# A nanobody against cellular retinoic acid binding protein

Target, cellular retinoic acid binding protein [Bombyx mori]: MVSIEGVYKRTKSDNYDAFLAEIGLNFLIRKAACMASSTLTISKSPEDKYTFKTETTMRTTSLEFKVGEDWVETMPGDNKVNCSATLEGNTLTIIQRPQDAPEKMITIVREFSDEGISVTMTIEKVVCKQFFTRQ

Starting nanobody, numbered sequentially along its chain: QVQLQESGGGLVQAGGSLRLSCAASGSISGMIVMGWYRQAPGKLRELVAAILPGGRKVYADSVKGRFTISRDNAKNTVYLQMNSLKAEDTAVYYCNASELVGFVAQDYWGQGTQVTVSS

Structure prediction before any mutation:
Amino acid sequence: MVSIEGVYKRTKSDNYDAFLAEIGLNFLIRKAACMASSTLTISKSPEDKYTFKTETTMRTTSLEFKVGEDWVETMPGDNKVNCSATLEGNTLTIIQRPQDAPEKMITIVREFSDEGISVTMTIEKVVCKQFFTRQ
Amino acid sequence: QVQLQESGGGLVQAGGSLRLSCAASGSISGMIVMGWYRQAPGKLRELVAAILPGGRKVYADSVKGRFTISRDNAKNTVYLQMNSLKAEDTAVYYCNASELVGFVAQDYWGQGTQVTVSS
Repeated sequence: MVSIEGVYKRTKSDNYDAFLAEIGLNFLIRKAACMASSTLTISKSPEDKYTFKTETTMRTTSLEFKVGEDWVETMPGDNKVNCSATLEGNTLTIIQRPQDAPEKMITIVREFSDEGISVTMTIEKVVCKQFFTRQ
Repeated sequence: QVQLQESGGGLVQAGGSLRLSCAASGSISGMIVMGWYRQAPGKLRELVAAILPGGRKVYADSVKGRFTISRDNAKNTVYLQMNSLKAEDTAVYYCNASELVGFVAQDYWGQGTQVTVSS
């Protein structure tokens, strides 16, 4: 079991533009997102609450959750997303279901190792793979 | 909270020039997409020019070679130099800033500035 807490920087990305296009983002935003750096900082409280802080050249955001406890994220425009997280071994799976469009479910599988995180993100039939190197 | 303030619009004769400015204030990074859109009466709002993080510029075909977008990151200000203006350029010009929050675009808009090109 490797520790999932740490600082990770995105060093590989494949098919991210197509993934963002399937979500419905316009060309300008997709190009900006693909060019942006991304750093993920993961911490855990004594109460087993995880904080995933994402820092990009565009914006810093935070996601807080406990594994096994569903939650709702409110995104810009009052867009509500039903979220779940499961952890099996070194693999964390987060599922995000937009309330207004549940068929646009996003599955994010993170496999942790000493080298970093292998990330697989899926929406519909479109799959994006990224690697975040442990710092 | 990001606020955008346009300036530089006005009345100009065809063939003339104007320079639009858009100052961004509030909690903004210098690494968001900024640009200009325009809307003429009875038409949909359309992209005129944008500048991406890293400096890549995008222009509508109708303005290429006549308009130049630029950005001063230290001042969080974007400019649109409009040369060889035509009557067809008459519109309200809107400054836009966009960033990605999770997988949702967050847009900020200015109030718009009128550009009128007389023939």

Every structure and binding outcome here comes from computation rather than experiment.

## The CDR3 tip and the CDR2 face

Problem: The starting nanobody is the first template. What does F103Y in CDR3 do?

Solution: Predicted affinity decreases sharply. Binder Phe103 nestles among target Phe19, Leu20, Ile23, Ile106 and Met121. Tyrosine loses Met121, and its hydroxyl gains no hydrogen bond, probably a costly addition in such nonpolar surroundings.

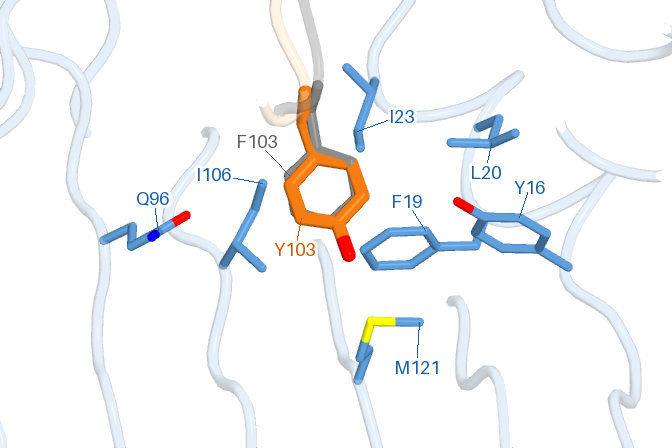
F103Y near target Phe19, Leu20, Ile23, Ile106 and Met121, with the old side chain gray, the new one orange and target residues blue. Throughout, dashed lines are the polar contacts of just the one model drawn; a bond that most other predictions lack is treated as absent in the text.

Problem: How does R56Y in CDR2 compare with the template?

Solution: The calculation favors it, and this mutant becomes the template. Binder Arg56 places a positive charge near target Lys31, whereas tyrosine lies against Lys31 and Met35. Trading repulsion for a snug ring likely explains the gain.

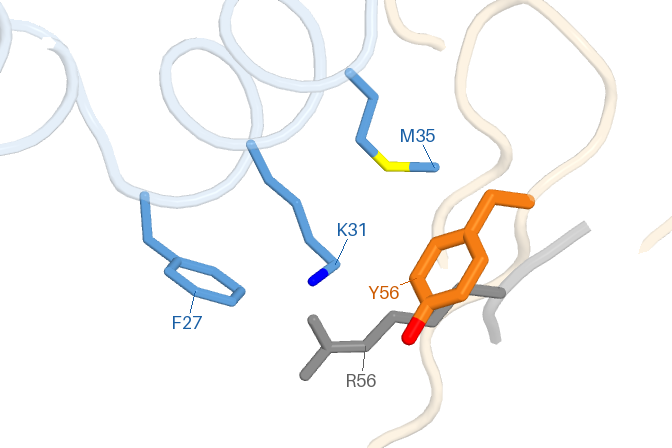
R56Y with target Phe27, Lys31 and Met35.

Problem: What follows from L52Y, also in CDR2?

Solution: It is expected to hurt greatly. Binder Leu52 rests on target Lys31 and Ala32. Tyrosine keeps both, reaches target Leu28 and hydrogen-bonds to its backbone. These contacts do not explain the loss, though the ring may be too bulky against this helix.

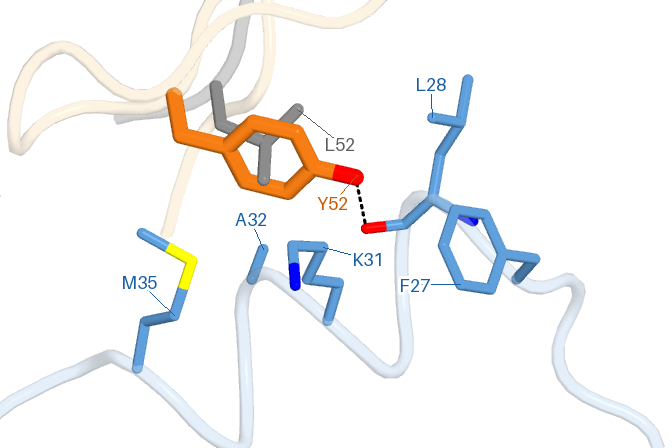
L52Y with target Leu28, Lys31 and Ala32.

Problem: How do P53L and V58E in CDR2 fare together with D107S in CDR3?

Solution: Predicted affinity increases, and all three mutations enter the template. Binder Pro53 only grazes the target, while leucine spreads across target Ala32, Met35, Ala36, Thr57 and Met58. Binder Glu58 retains valine's contact with target Leu28 and adds a salt bridge to target Lys31, which now also hydrogen-bonds with binder Tyr56. Binder Ser107 makes no lasting contact. Both the nonpolar coverage and the charge pairing may contribute.

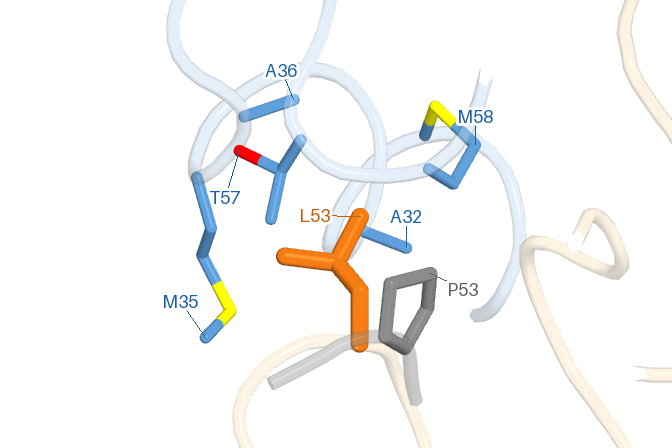
P53L with target Ala32, Met35, Ala36, Thr57 and Met58.

Problem: What happens when Y56F in CDR2 accompanies F103L in CDR3?

Solution: The pair is disfavored by the calculation. Without a hydroxyl, binder Phe56 cannot hydrogen-bond to target Lys31. The smaller binder Leu103 no longer reaches target Leu20 or Met121. Either loss could matter.

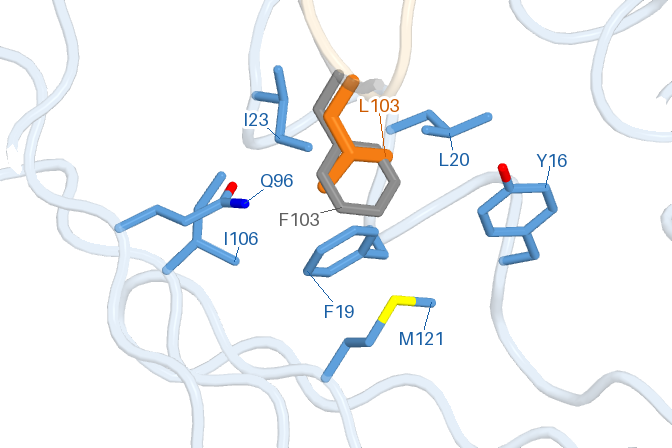
F103L with target Phe19, Leu20, Ile23, Ile106 and Met121.

## CDR1 and the rim of the interface

Problem: Does S29V in CDR1 change anything?

Solution: Predicted affinity stays about level, so the template stands. Serine and valine both merely brush target Met58, apparently leaving the extra nonpolar surface little to cover.

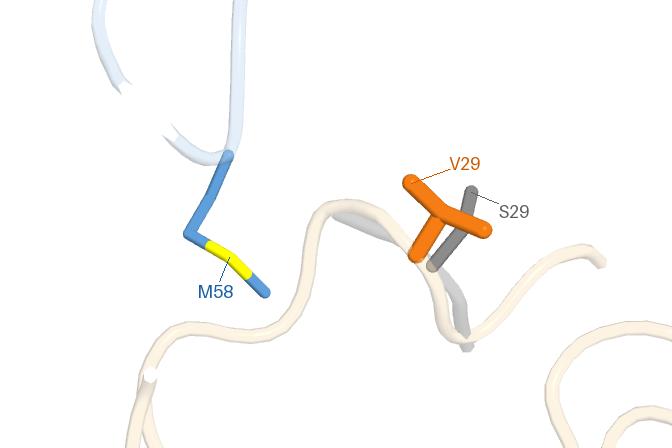
S29V with target Met58.

Problem: What is the effect of Y56W in CDR2?

Solution: The calculation finds little difference, and tyrosine stays. Tryptophan still lies against target Lys31 and Met35, but the hydrogen bond disappears and binder Leu53 loses target Ala32, Met35 and Ala36. The larger ring may compensate, and the hydrogen bond seems dispensable.

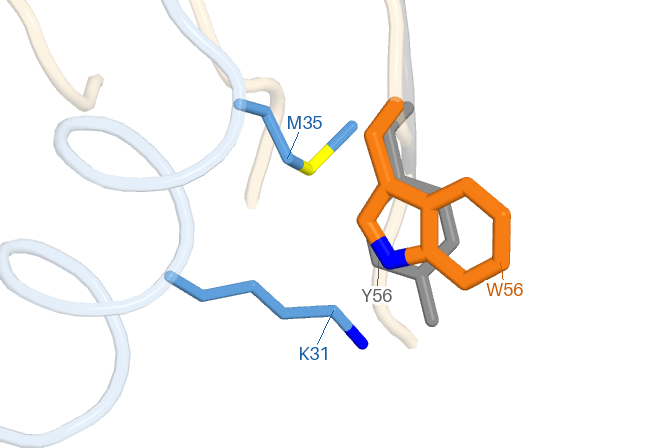
Y56W with target Lys31 and Met35.

Problem: How does a mutant with S29T and G30L in CDR1 and Q106L in CDR3 perform?

Solution: Predicted affinity decreases. Binder Thr29 gains contact with target Arg59. Binder Leu30 leans on target Met58 and bonds to its backbone, replacing glycine's backbone hydrogen bond to Arg59. Binder Leu106 meets target Pro76 and Gly77 as glutamine does. Elsewhere, binder Leu53 loses target Ala32 and Met35, so a shifted fit may outweigh the new contacts.

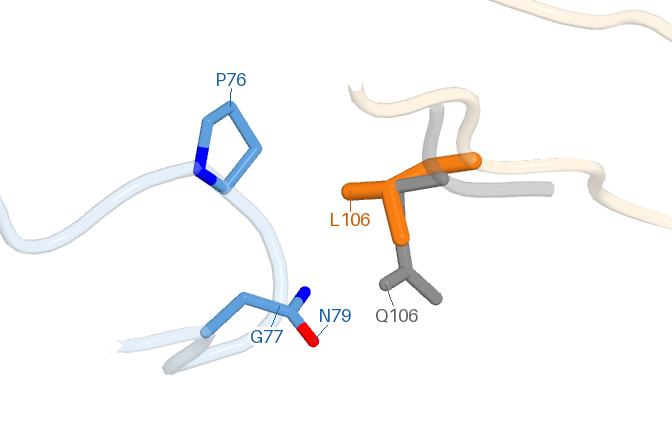
Q106L with target Pro76, Gly77 and Asn79.

## The target helices and the opposite strands

Problem: What comes of A50I in CDR2 with L100T in CDR3?

Solution: The calculation strongly disfavors them, and the mutant cannot be placed reliably on the target. In the template, binder Ala50 touches target Leu28, and binder Leu100 touches target Leu25 and Ile29. Isoleucine might crowd the first spot and threonine underfill the second, but without a trustworthy structure this is conjecture.

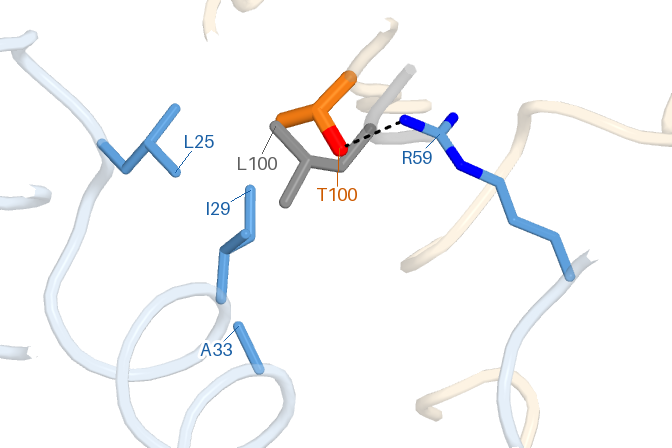
L100T with target Leu25, Ile29, Ala33 and Arg59.

Problem: How do L100Y and V104F, both in CDR3, affect the template?

Solution: They are expected to hurt. Binder Tyr100 keeps target Leu25 and Ile29, adds Ala33 and hydrogen-bonds to Tyr16. Binder Phe104 extends beyond target Met75 and Asn79 to Val81 and Pro98. However, binder Ile32 loses target Met58, and binder Leu53 loses target Met35. The larger rings may gain local contact at the expense of the other loops.

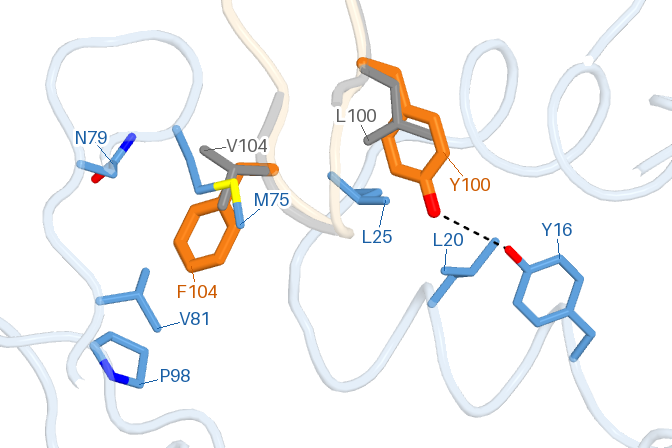
L100Y and V104F with target Tyr16, Leu25, Met75, Asn79, Val81 and Pro98.

Problem: What results from S29K and I32T in CDR1 plus E99D in CDR3?

Solution: Predicted affinity decreases. Binder Lys29 finds no stable partner, and binder Thr32 gives up isoleucine's contact with target Ala33. The shorter binder Asp99 preserves the salt bridge to target Arg59 but misses Pro76. Binder Leu53 also loses target Ala32, Met35 and Ala36. Reduced nonpolar contact is a plausible cause.

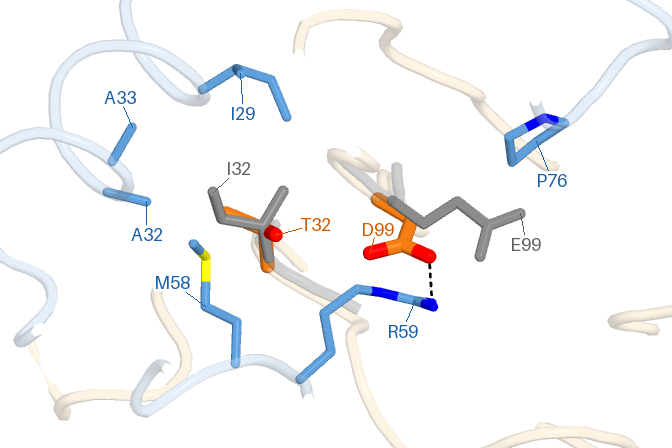
I32T and E99D with target Ile29, Ala33, Met58, Arg59 and Pro76.

Problem: How does I32M in CDR1 fare alongside L100Y and F103M in CDR3?

Solution: This mutant is heavily disfavored by the calculation. Binder Met32 keeps target Met58 but loses Ile29, Ala32 and Ala33, and binder Leu53 also leaves that helix. Binder Met103 loses target Leu20 and Met121. Binder Tyr100 picks up target Leu20 and a backbone hydrogen bond to Arg59, apparently too little to compensate.

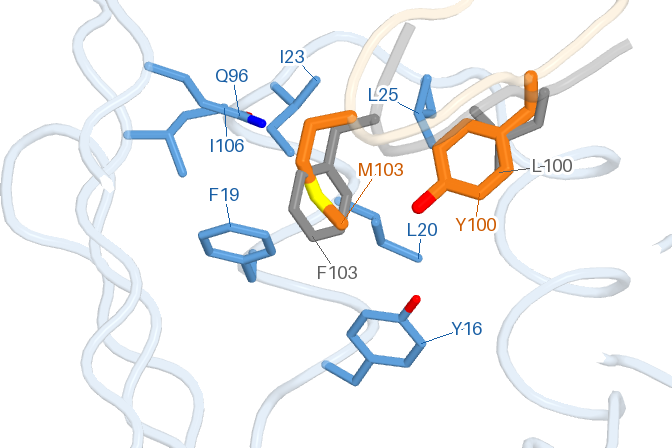
F103M and L100Y with target Phe19, Leu20, Ile23, Leu25 and Ile106.

Problem: What does V33T in CDR1 do?

Solution: It is expected neither to help nor to hurt appreciably, and valine is retained. Both side chains touch target Leu28 and Ile29. Threonine's similar branched shape probably preserves the fit.

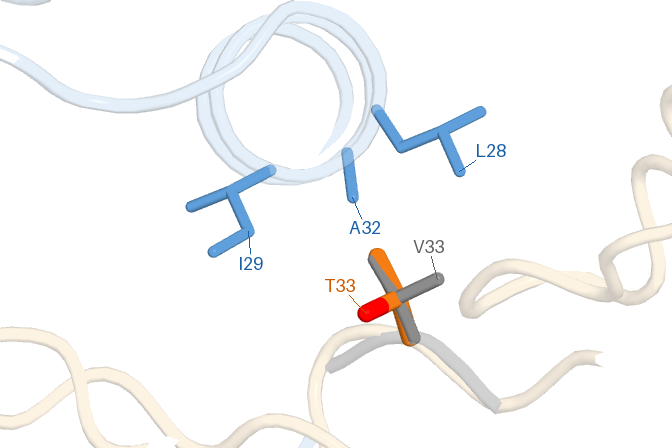
V33T with target Leu28, Ile29 and Ala32.

Problem: What is the outcome of L53Y in CDR2 with F103I and V104N in CDR3?

Solution: Predicted affinity decreases steeply. Binder Tyr53 covers the same target residues as leucine. Binder Ile103 loses target Met121, and the polar binder Asn104 keeps target Met75 but loses Asn79. Binder Leu100 and Val101 also part from target Leu25 and Arg59, respectively, suggesting a looser CDR3.

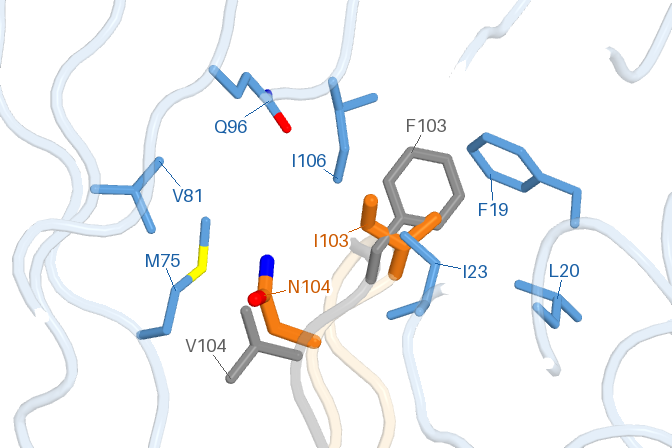
F103I and V104N with target Phe19, Leu20, Ile23, Met75 and Ile106.

## Around target Met58 and Arg59

Problem: Does M31F in CDR1 make a difference?

Solution: Predicted affinity is essentially unchanged, as is the template. Binder Met31 has no persistent target contact, and phenylalanine only skims target Met58. The position seems too peripheral for a ring to matter.

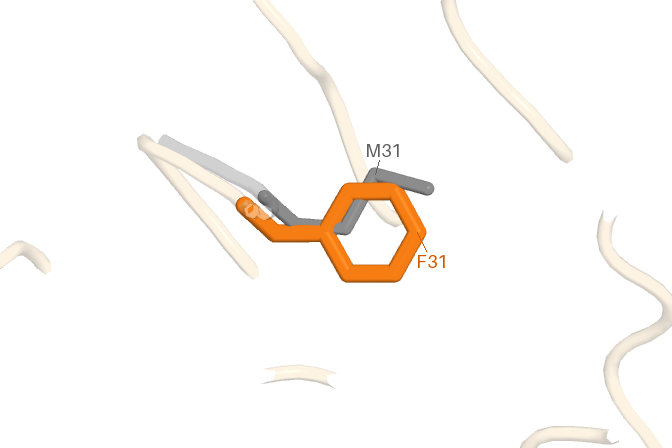
M31F, with no target residue close enough to be drawn.

Problem: How does S29G in CDR1 combine with E99Q and F103V in CDR3?

Solution: The combination is expected to hurt badly. Binder Gly29 remains marginal, like serine. Neutral binder Gln99 forfeits the salt bridge to target Arg59 and the contact with Pro76. Binder Val103 retains only target Ile23 from the hydrophobic cluster. Lost charge pairing and an underfilled cluster are both likely contributors.

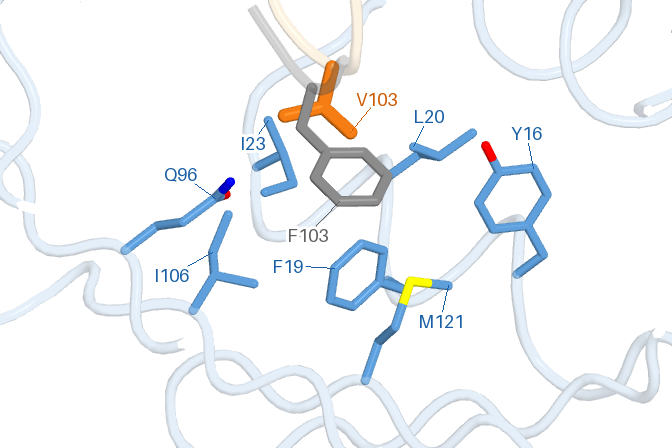
F103V with target Phe19, Leu20, Ile23, Ile106 and Met121.

Problem: What do G30I in CDR1, L53M in CDR2 and A105M in CDR3 do together?

Solution: The calculation disfavors them. Binder Ile30 touches target Met58 but lacks glycine's backbone hydrogen bond to Arg59. Binder Met53 keeps only target Met58 from leucine's broad patch, and binder Glu58 loses its salt bridge to target Lys31. Binder Met105 settles against target Ile29, which seemingly cannot offset these losses.

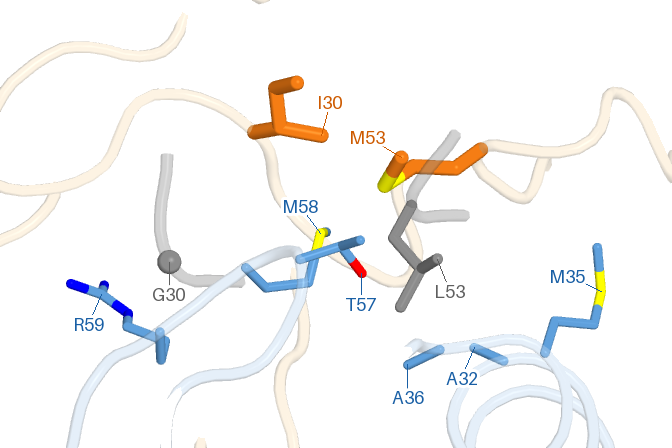
L53M and G30I with target Ala32, Met35, Ala36, Thr57, Met58 and Arg59.

Problem: How do G54A and G55I in CDR2 compare with the template?

Solution: Predicted affinity increases, and both mutations are kept. Neither glycine holds a steady contact. Binder Ala54 now meets target Met58, while binder Ile55 stays free of the target. Elsewhere, binder Phe103 gains target Tyr16, binder Ala50 loses target Leu28, and binder Tyr56 leaves target Lys31. The new contacts or a stiffer loop may be responsible, although the mutations' separate effects are unknown.

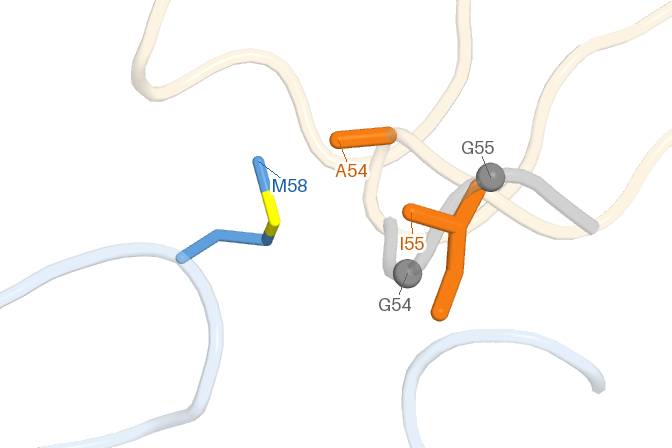
G54A and G55I with target Met58, the old binder laid onto the new pose.

## The whole interface

The best design overall carries P53L, G54A, G55I, R56Y, V58E and D107S. Its interface is confidently modelled, and its predicted affinity is far higher than the starting nanobody's.

Final nanobody: QVQLQESGGGLVQAGGSLRLSCAASGSISGMIVMGWYRQAPGKLRELVAAILLAIYKEYADSVKGRFTISRDNAKNTVYLQMNSLKAEDTAVYYCNASELVGFVAQSYWGQGTQVTVSS

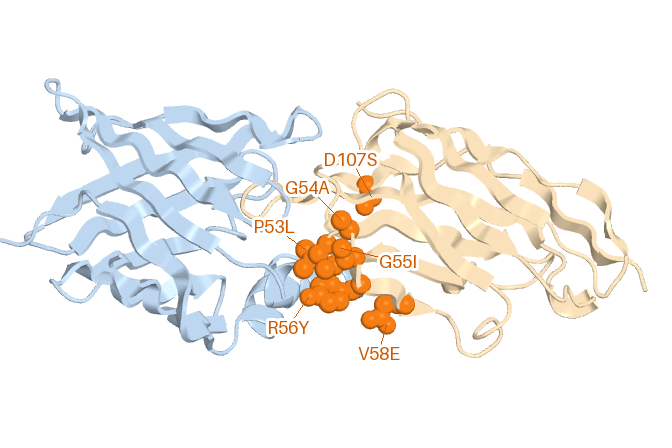
The final complex, with the target pale blue, the binder pale orange and side chains that differ from the start as orange spheres.

The predictions favor phenylalanine at binder position 103, within the cluster of target Tyr16, Phe19, Leu20, Ile23, Ile106 and Met121. Every replacement loses Met121 and belongs to a disfavored mutant, though only tyrosine is tested alone.

Along the target helix from Leu28 to Ala36, the favored design uses aliphatic side chains: binder Ile32, Val33, Leu52, Leu53 and Leu100, with Leu53 and Ala54 also covering target Met58. Binder Val101 and Val104 lie against target Met75 on the opposite side. Position 56 suits an uncharged aromatic beside target Met35. Binder Glu58 and Glu99 pair with target Lys31 and Arg59, and the backbone of binder Gly30 also bonds to Arg59, although none of these is tested in isolation.

Binder positions 29 and 31 appear to offer little. The predictions argue against a positive charge near target Lys31, tyrosine at binder position 52 or 103, and combinations that add local bulk while pulling binder Ile32 or Leu53 away from the target.